# Side-chain replacements in a minibinder against a bacterial HD-GYP domain-containing protein

The target is a bacterial HD-GYP domain-containing protein.

Target sequence: MKKHVLLGKKLIDKMQLGPIAQNIVLYHHERWNGKGYCYGLKENEIPLEARIVAIADVYDALRQKRVYKDGFSHKEAIEIIKKERGQHFDPALVDIFFEFNEEFNKIFIEH

Starting binder sequence: PPPLSPEERRRELVRMVERQLGYASILLRPAVRRMAAAGEVEDGRALLRAFDRWAEDALEAVQ

In silico complex, binder last:
């Protein structure tokens, strides 16, 4: 729950946020298959913006160095996300992620 | 390694926000195109405008 909620939580803590930011904070831990939290929303019940952030959050967390372990490589992160297609993540968004995956890597490396 | 200073922590947070907004943007554009193809053109445009506003607010909040 820590770093990967940071964007949405920081926004709520610092200012009044519009509906998009609120949906991200409330729902980005929901899972496409309905096994997430806090409400157990499934598939299109989850706002699109929350489904988008779910993939972004996991990708960044996988790439980040941890206290006792280097982060996963870009290729390893792709494979982990692909395995969760249709389970954790919206399958249509996973397909978009795969199509544009090198842009994700570029962002991670440059920032 | 030594703990990050408050300023180093702030810069790391800014970079993280920038990465998250970049990732979201990459997925958002094709997703909105799919909405338009399904006849939800104005909804897609509203989502793009709302995401731009959210990006501005997010970057301001971590400054």
């Amino acid at each position: 729950m820590k770093k990967h909620v940071l964007l949405g939580k920081k926004l709520i803590d610092k200012m009044q946020l519009g509906p998009i930011a609120q949906n991200i904070v409330l729902y980005h831990h929901e899972r496409w298959n309905g096994k997430g939290y806090c409400y157990g929303l499934k598939e299109n019940e989850i706002p699109l913006e929350a489904r988008i952030v779910a993939i972004a959050d996991v990708y960044d967390a996988l790439r980040q160095k941890r206290v006792y372990k280097d982060g996963f490589s870009h290729k390893e992160a792709i494979e982990i996300i692909k395995k969760e297609r249709g389970q954790h993540f919206d399958p249509a968004l996973v397909d978009i992620f795969f199509e544009f995956n090198e842009e994700f890597n570029k962002i991670f490396i440059e920032h | 390694p030594p703990p990050l200073s408050p300023e180093e922590r702030r810069r790391e947070l800014v970079r993280m926000v920038e990465r998250q907004l970049g990732y979201a943007s990459i997925l958002l554009r094709p997703a909105v195109r799919r909405m338009a193809a399904a006849g939800e053109v104005e909804d897609g445009r509203a989502l793009l405008r709302a995401f731009d506003r959210w990006a501005e607010d997010a970057l301001e909040a971590v400054q």

Every structure and binding effect described here is predicted by computation, not measured.

## 1. R19→H + A24→V

The predicted effect of R19→H + A24→V is that binding gets weaker. Binder R19 forms a salt bridge with target D60, lies against I107, F108 and H111, and hydrogen-bonds to the H111 backbone. The shorter histidine keeps only the packing with I107 and H111, and binder Y23 loses its hydrogen bond to D60. Binder V24 gains contact with target I52 and V53, apparently without compensating. The starting design remains the template, the best design so far, on which the next step builds.

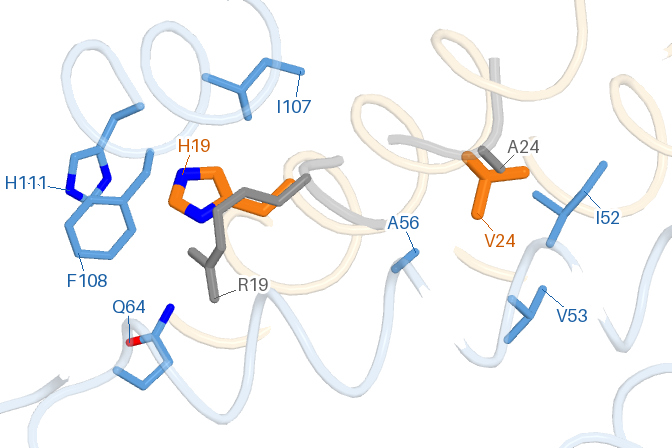
R19→H + A24→V near target I52, V53, I107, F108 and H111, with old side chains gray, new ones orange and target residues blue. In every panel, a dashed line is a polar contact in that particular model; the text counts only contacts that most of the models share.

## 2. M35→K

In our computational screen, M35→K is predicted to strengthen binding. Methionine only grazes target L48, whereas lysine rests against it and forms a salt bridge with target D90. These gains seem to outweigh the nearby positive charge of target R51. K35 enters the template.

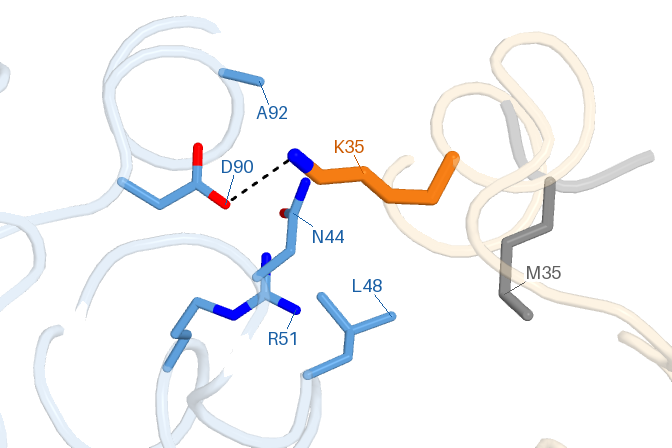
M35→K beside target L48, R51 and D90.

## 3. Y23→F + E40→R

The model indicates that Y23→F + E40→R greatly weakens the interface. Phenylalanine keeps the tyrosine's place among target A56, Y59, D60, F104 and I107 and adds F108, but has no hydroxyl to bond with D60. In the binder's loop, E40 meets target N44 and pairs with R51, while arginine makes no lasting contact and may be repelled by R51. Either replacement could be responsible, and neither is kept.

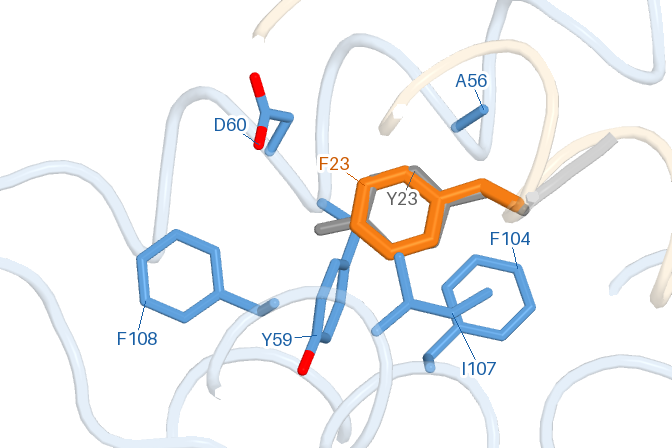
Y23→F among target A56, Y59, D60, F104 and I107.

## 4. R15→H + L27→F

The expected result of R15→H + L27→F is that binding gets weaker. Binder position 15 only brushes target H111 with either residue. F27 meets the same hydrophobic target residues as leucine (I52, I55, I96, F97 and F104), but binder Q20 loses target A56 and binder F51 loses target I20. The bulkier ring may shift how the helices sit. The template is unchanged.

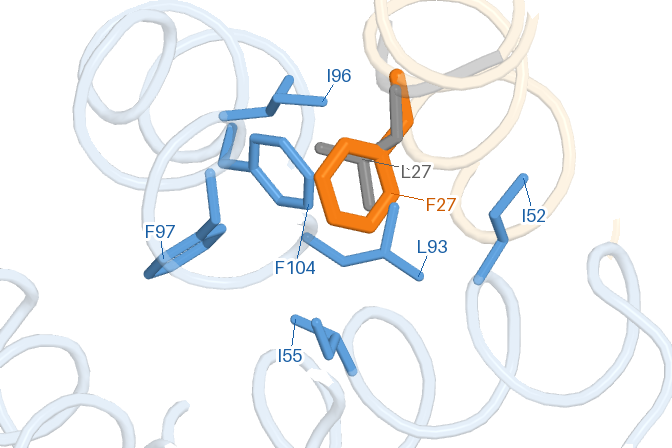
L27→F among target I52, I55, I96, F97 and F104.

## 5. Y23→V + P30→L

Our screen predicts that Y23→V + P30→L weakens binding severely. In the template, Y23 spans target A56, Y59, D60, F104 and I107, and P30 sits against target I96 and F100. The variant cannot be placed reliably on the target, so its contacts are unknown. Valine's lack of both a ring and a polar group is one plausible cause, though leucine may contribute. Both are discarded.

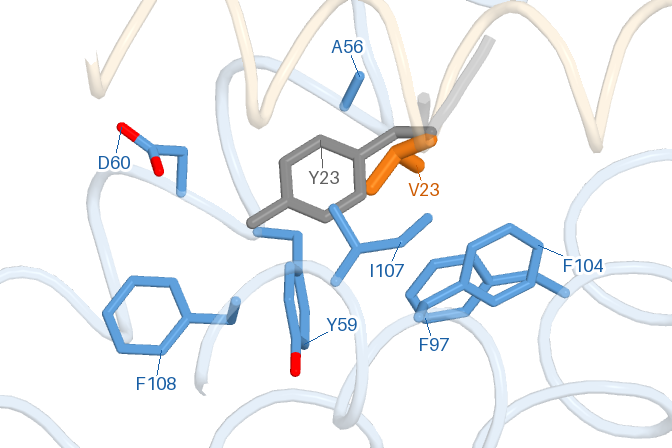
Y23→V with target Y59, D60, F104 and I107.

## 6. Q20→K + I26→V

According to the model, Q20→K + I26→V leaves the interface about as strong as before. Binder position 20 exchanges its contact with target A56 for packing against D57 and D60 and a salt bridge to D57. Binder V26 retains target F100, E103 and F104 but, one carbon smaller, misses I107. Binder R19 also loses its bond to the target H111 backbone. Gains and losses may cancel, and the template stands.

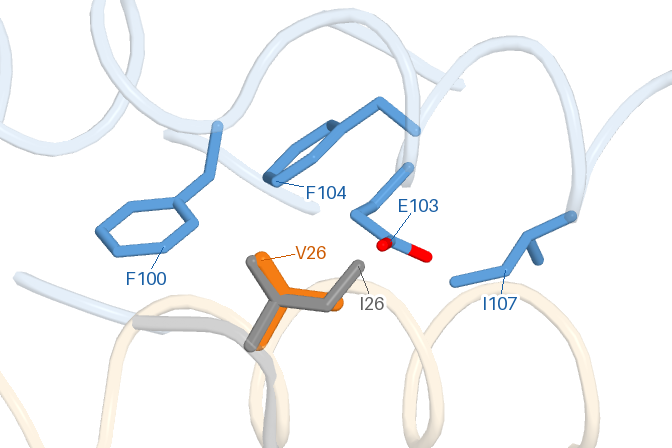
I26→V beside target F100, E103, F104 and I107.

## 7. I26→Y + L27→I

The predicted effect of I26→Y + L27→I is that binding gets much weaker. Binder position 26 loses target F104, and position 27 trades target F97 for L93. Tyrosine may be too large to settle where isoleucine does, while branching nearer the backbone at 27 may fit the hydrophobic pocket poorly. The two effects cannot be separated, and neither replacement is retained.

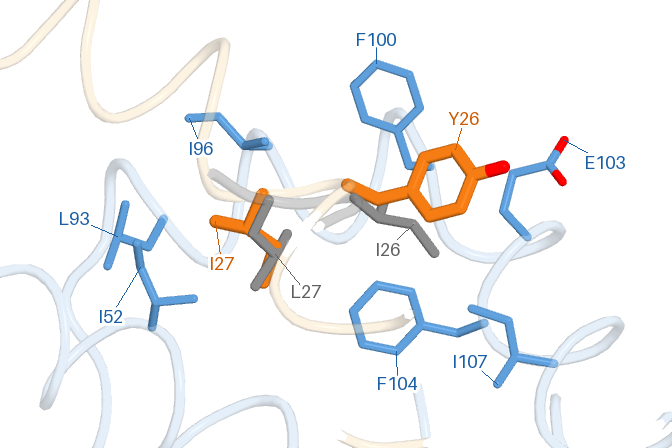
I26→Y + L27→I among target I52, L93, I96, F100 and F104.

## 8. Q20→K + L28→A

In the screen, Q20→K + L28→A is predicted to strengthen binding. Binder K20 again lies against acidic target D57 and D60 and pairs with D57. Position 28 hardly reaches target I52 as either leucine or alanine, but binder A31 now contacts it. Complementary charge and a closer approach may both help. Comparison with step 6 suggests that V26 masks a benefit of lysine, that A28 adds its own, or both. K20 and A28 join the template.

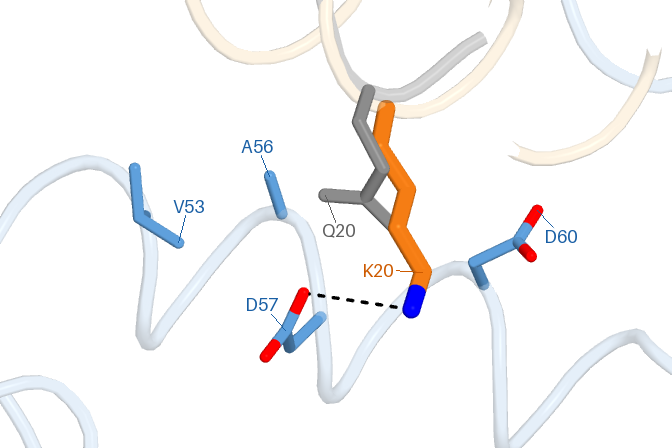
Q20→K near target A56, D57 and D60.

## 9. I26→L + F51→V

The model has I26→L + F51→V weakening the interface sharply. Leucine matches isoleucine in size but branches differently, and it loses target F100. On the binder's second helix, F51 leans on target E49, whereas the small valine has no stable partner. Binder A31 and E40 lose their target contacts too, suggesting a wider disturbance of the fit. The template keeps I26 and F51.

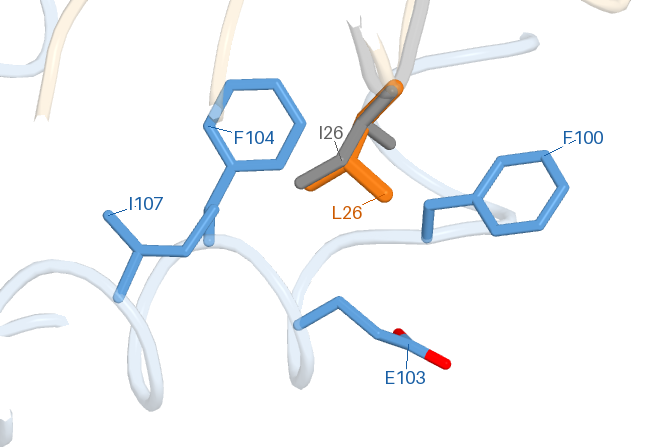
I26→L beside target F100, E103, F104 and I107.

## 10. L13→E + L47→Y

With L13→E + L47→Y, binding is expected to become stronger. Binder L47 only skims target I20, L48 and E49. Tyrosine packs against them and hydrogen-bonds to both the side chain and backbone of E49, while binder F51 gains target I20 and I52. Position 13 has no persistent target contact either way, so Y47 is the likelier contributor, although it is not tested alone. Both replacements are carried forward.

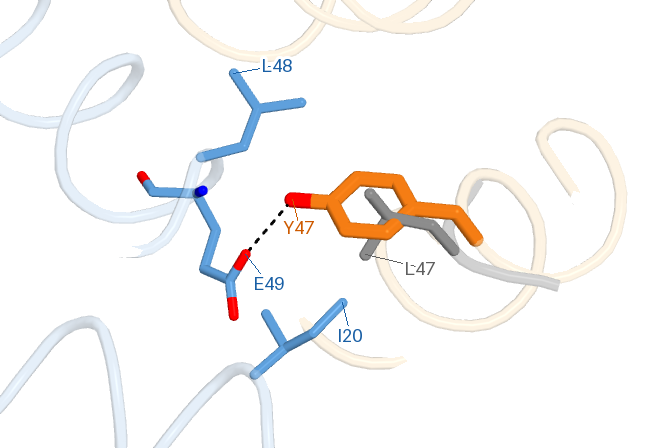
L47→Y beside target I20, L48 and E49.

## 11. R19→Q + P30→V

Our screen predicts that R19→Q + P30→V leaves binding essentially unchanged. Glutamine gives up the salt bridge with target D60 but stays against I107 and H111 and hydrogen-bonds to Q64 and the F108 backbone. These bonds may substitute for those of arginine, or binder V30, which meets target I96 and F100 as proline does, may offset a loss. The pair is not adopted.

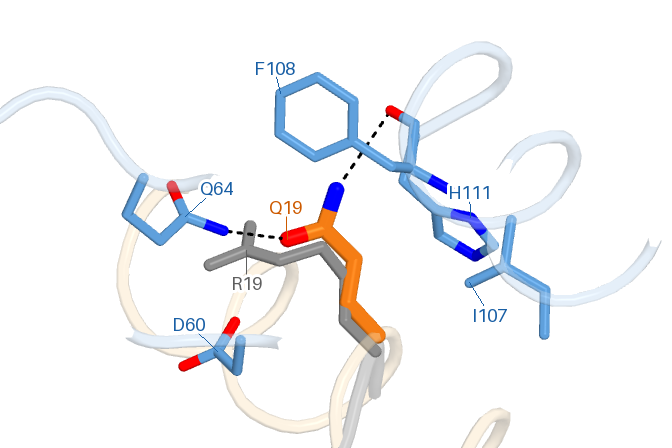
R19→Q among target D60, Q64, I107, F108 and H111.

## 12. R34→V + Y47→M

In the model, R34→V + Y47→M leaves interface strength about the same. Binder V34 largely withdraws from target I96. M47 holds only target L48, without the hydrogen bonds to E49, and binder F51 loses its contacts, while binder A31 regains target I52. The contacts do not explain why these losses cost so little, which cautions against treating Y47 as essential. The template stays as it is.

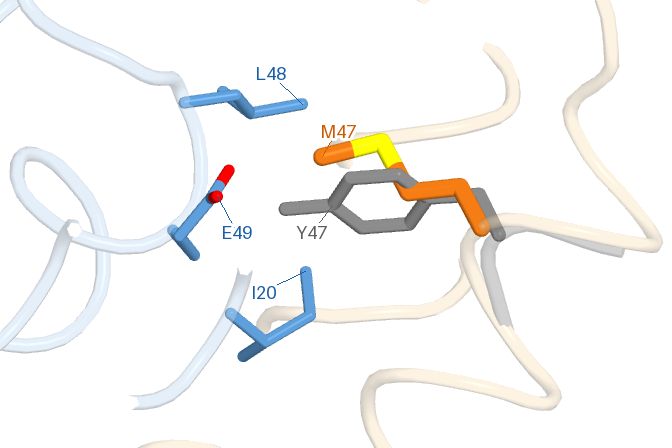
Y47→M beside target I20, L48 and E49.

## 13. L27→E

The predicted effect of L27→E is that binding gets neither stronger nor weaker. Glutamate keeps target I52, I96 and F104, exchanges I55 for L93, and hydrogen-bonds to the F97 backbone instead of packing against that residue. A carboxylate is usually costly in such nonpolar surroundings, but its roughly leucine-like shape and the new bond may compensate. L27 stays in the template.

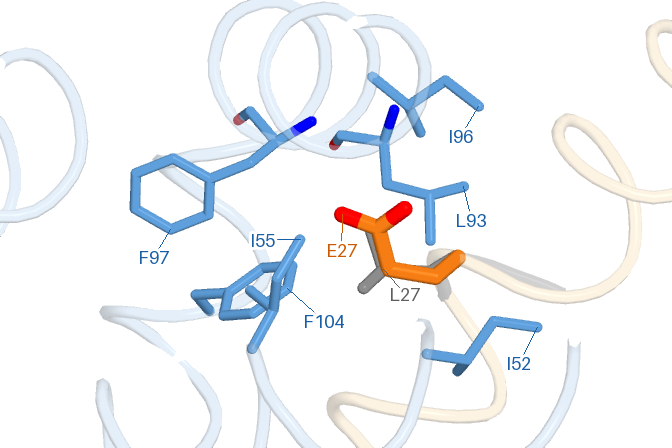
L27→E among target I52, L93, I96, F97 and F104.

## 14. R19→N + K35→N

In our computational screen, R19→N + K35→N is predicted to weaken binding. Binder N19 retains only target I107, and N35 scarcely reaches target L48. The salt bridges to target D60 and D90 disappear, as does the hydrogen bond from binder Y23 to D60. Asparagine is probably too short at one or both sites, echoing histidine at 19 in step 1. Neither replacement is kept.

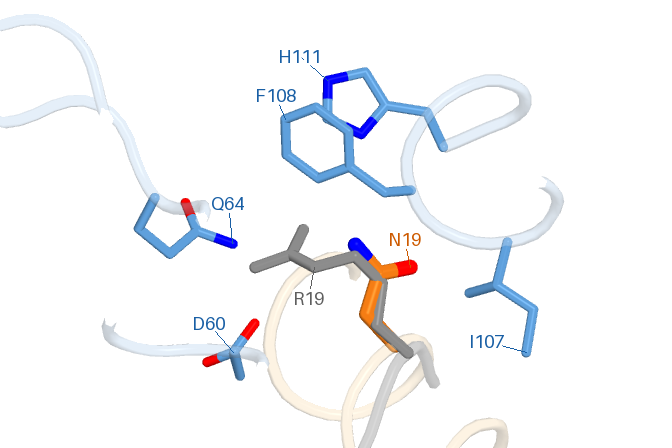
R19→N with target D60, I107, F108 and H111.

## 15. Y23→R + W54→L

The model indicates that Y23→R + W54→L weakens the interface greatly. Binder R23 forms a salt bridge with target D60 and bonds to the F104 backbone, but loses A56, and neighbouring binder R19 and K20 lose some packing. L54 touches target I20, A21 and I24 just as tryptophan does, though with a smaller side chain. Loss of aromatic surface at either site, or crowding of positive charges, could account for the result. The template is retained.

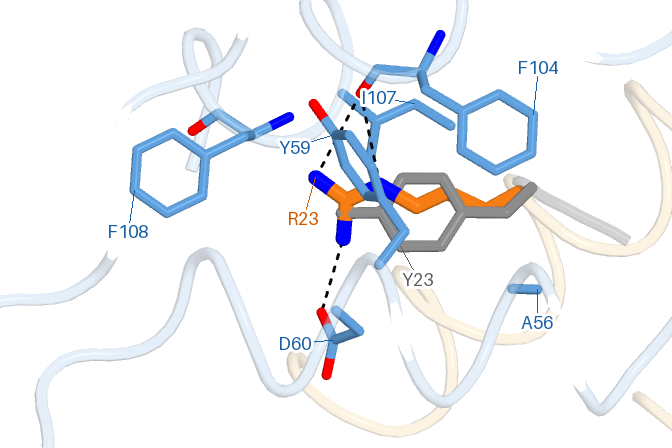
Y23→R among target A56, Y59, D60, F104 and I107.

## 16. A28→V + A50→M

A28→V + A50→M is expected to make binding neither stronger nor weaker. The larger side chains turn marginal contacts into packing, V28 with target I52 and M50 with target I20. Binder F51 loses those same partners, so contact appears to be redistributed rather than added. The template keeps both alanines.

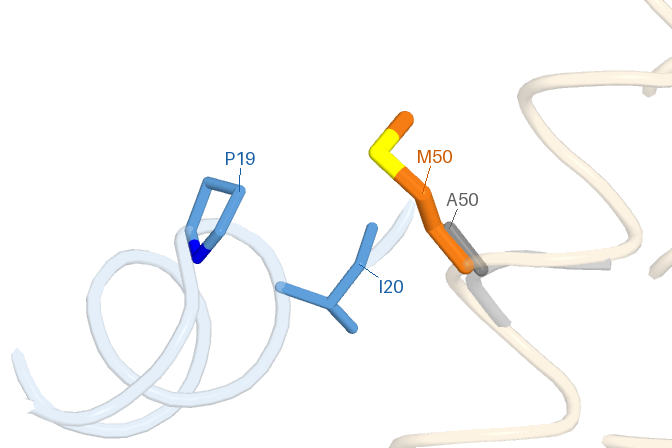
A50→M beside target P19 and I20.

## 17. P30→V + V41→M

The screen predicts that P30→V + V41→M strengthens binding. Binder V30 keeps proline's partners, target I96 and F100, and loop position 41 remains at the fringe of target L48. Binder I26 loses target I107, and the salt bridges from binder K35 and E40 to target D90 and R51 lapse, so the contacts do not explain the gain. Removing a proline may steady the helix, but V30 brings no net gain alongside Q19 in step 11, and M41 may matter. Both enter the template.

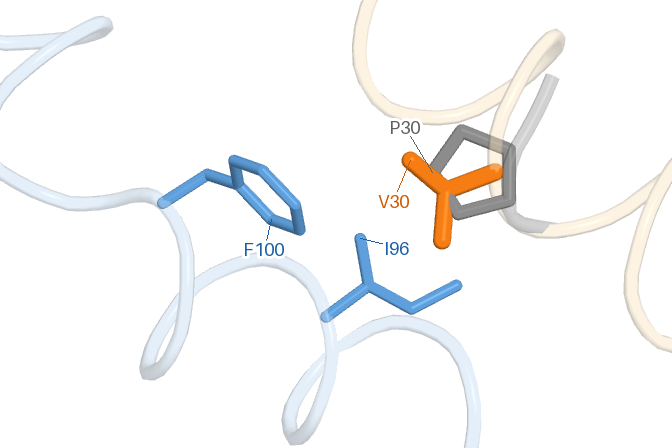
P30→V beside target I96 and F100.

## 18. R15→S

According to the model, R15→S leaves the interface intact. Both side chains make only glancing contact with target H111, and no other contact changes. Length and positive charge therefore seem unnecessary at this peripheral binder position. The template retains R15.

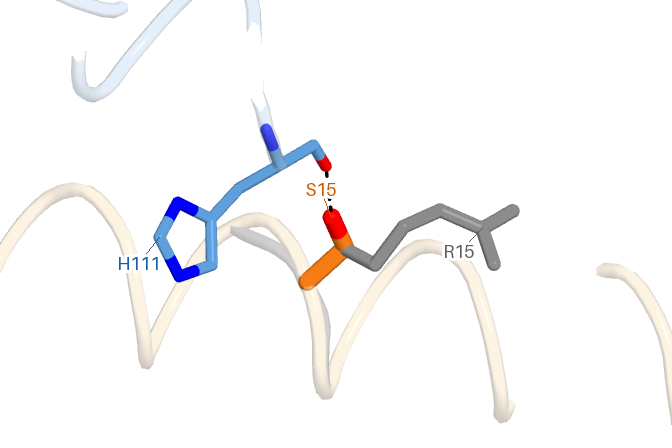
R15→S near target H111.

## 19. Y23→H

The predicted effect of Y23→H is little change in binding. Histidine keeps target A56, Y59, F104 and I107, loses D60, and hydrogen-bonds to the F104 backbone instead. The bond to D60 thus appears dispensable. A ring bearing a polar group may be what suits this site, since phenylalanine, valine and arginine each lack one or both features, although each is tested only with a second replacement. Y23 is kept.

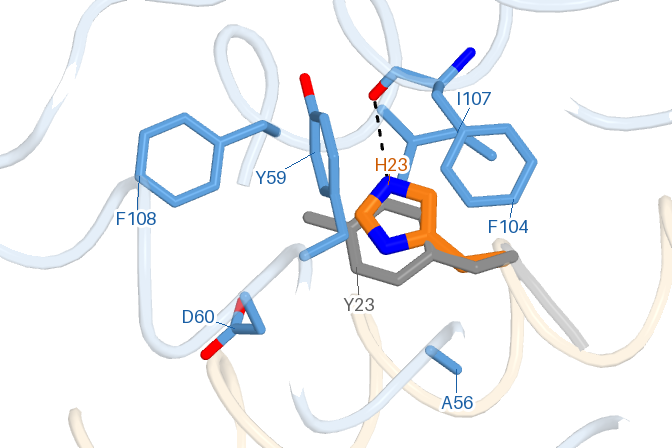
Y23→H among target A56, Y59, D60, F104 and I107.

## The final design and what the target favors

The best design overall is the template from step 17, which carries L13→E + Q20→K + L28→A + P30→V + M35→K + V41→M + L47→Y. It is predicted to bind far better than the starting design, and its interface is modelled with confidence.

Final binder sequence: PPPLSPEERRREEVRMVERKLGYASILARVAVRRKAAAGEMEDGRAYLRAFDRWAEDALEAVQ

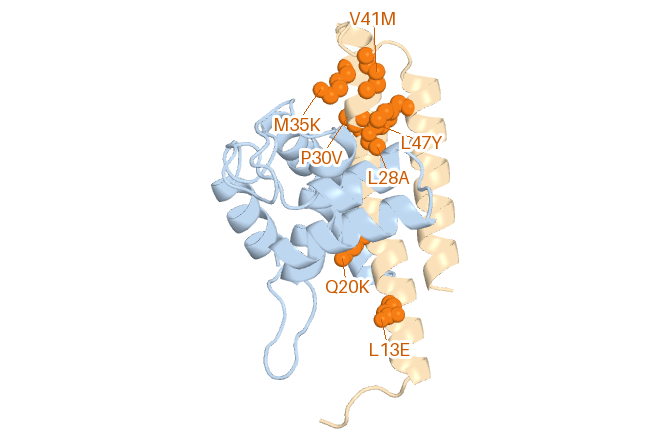
The whole final complex, with the target pale blue, the binder pale orange and side chains that differ from the start as orange spheres.

The predictions favor a first helix that covers the target's hydrophobic surface from I52 and I96 to F104 and I107. This calls for a polar ring, tyrosine or histidine, at binder position 23, a β-branched residue such as isoleucine at 26, leucine at 27 (glutamate is tolerated), and a compact residue such as valine at 30. Beside this core, they favor a long hydrogen-bonding side chain at 19, such as arginine, and lysine at 20, facing target D60 and D57. Lysine at 35, against target L48, is the only replacement predicted to help on its own.

On the binder's second helix, Y47 and W54 cover the target patch around I20, I24, L48 and E49, although methionine appears acceptable at 47. Shortening position 15 or enlarging 28 and 50 together makes little predicted difference.

The predictions disfavor variants with histidine or asparagine at 19; phenylalanine, valine or arginine at 23; leucine or tyrosine at 26; phenylalanine or isoleucine at 27; arginine at 40; or smaller aliphatic residues in place of F51 and W54. All of these cautions come from paired replacements, so each is less certain for a single position than for the pair.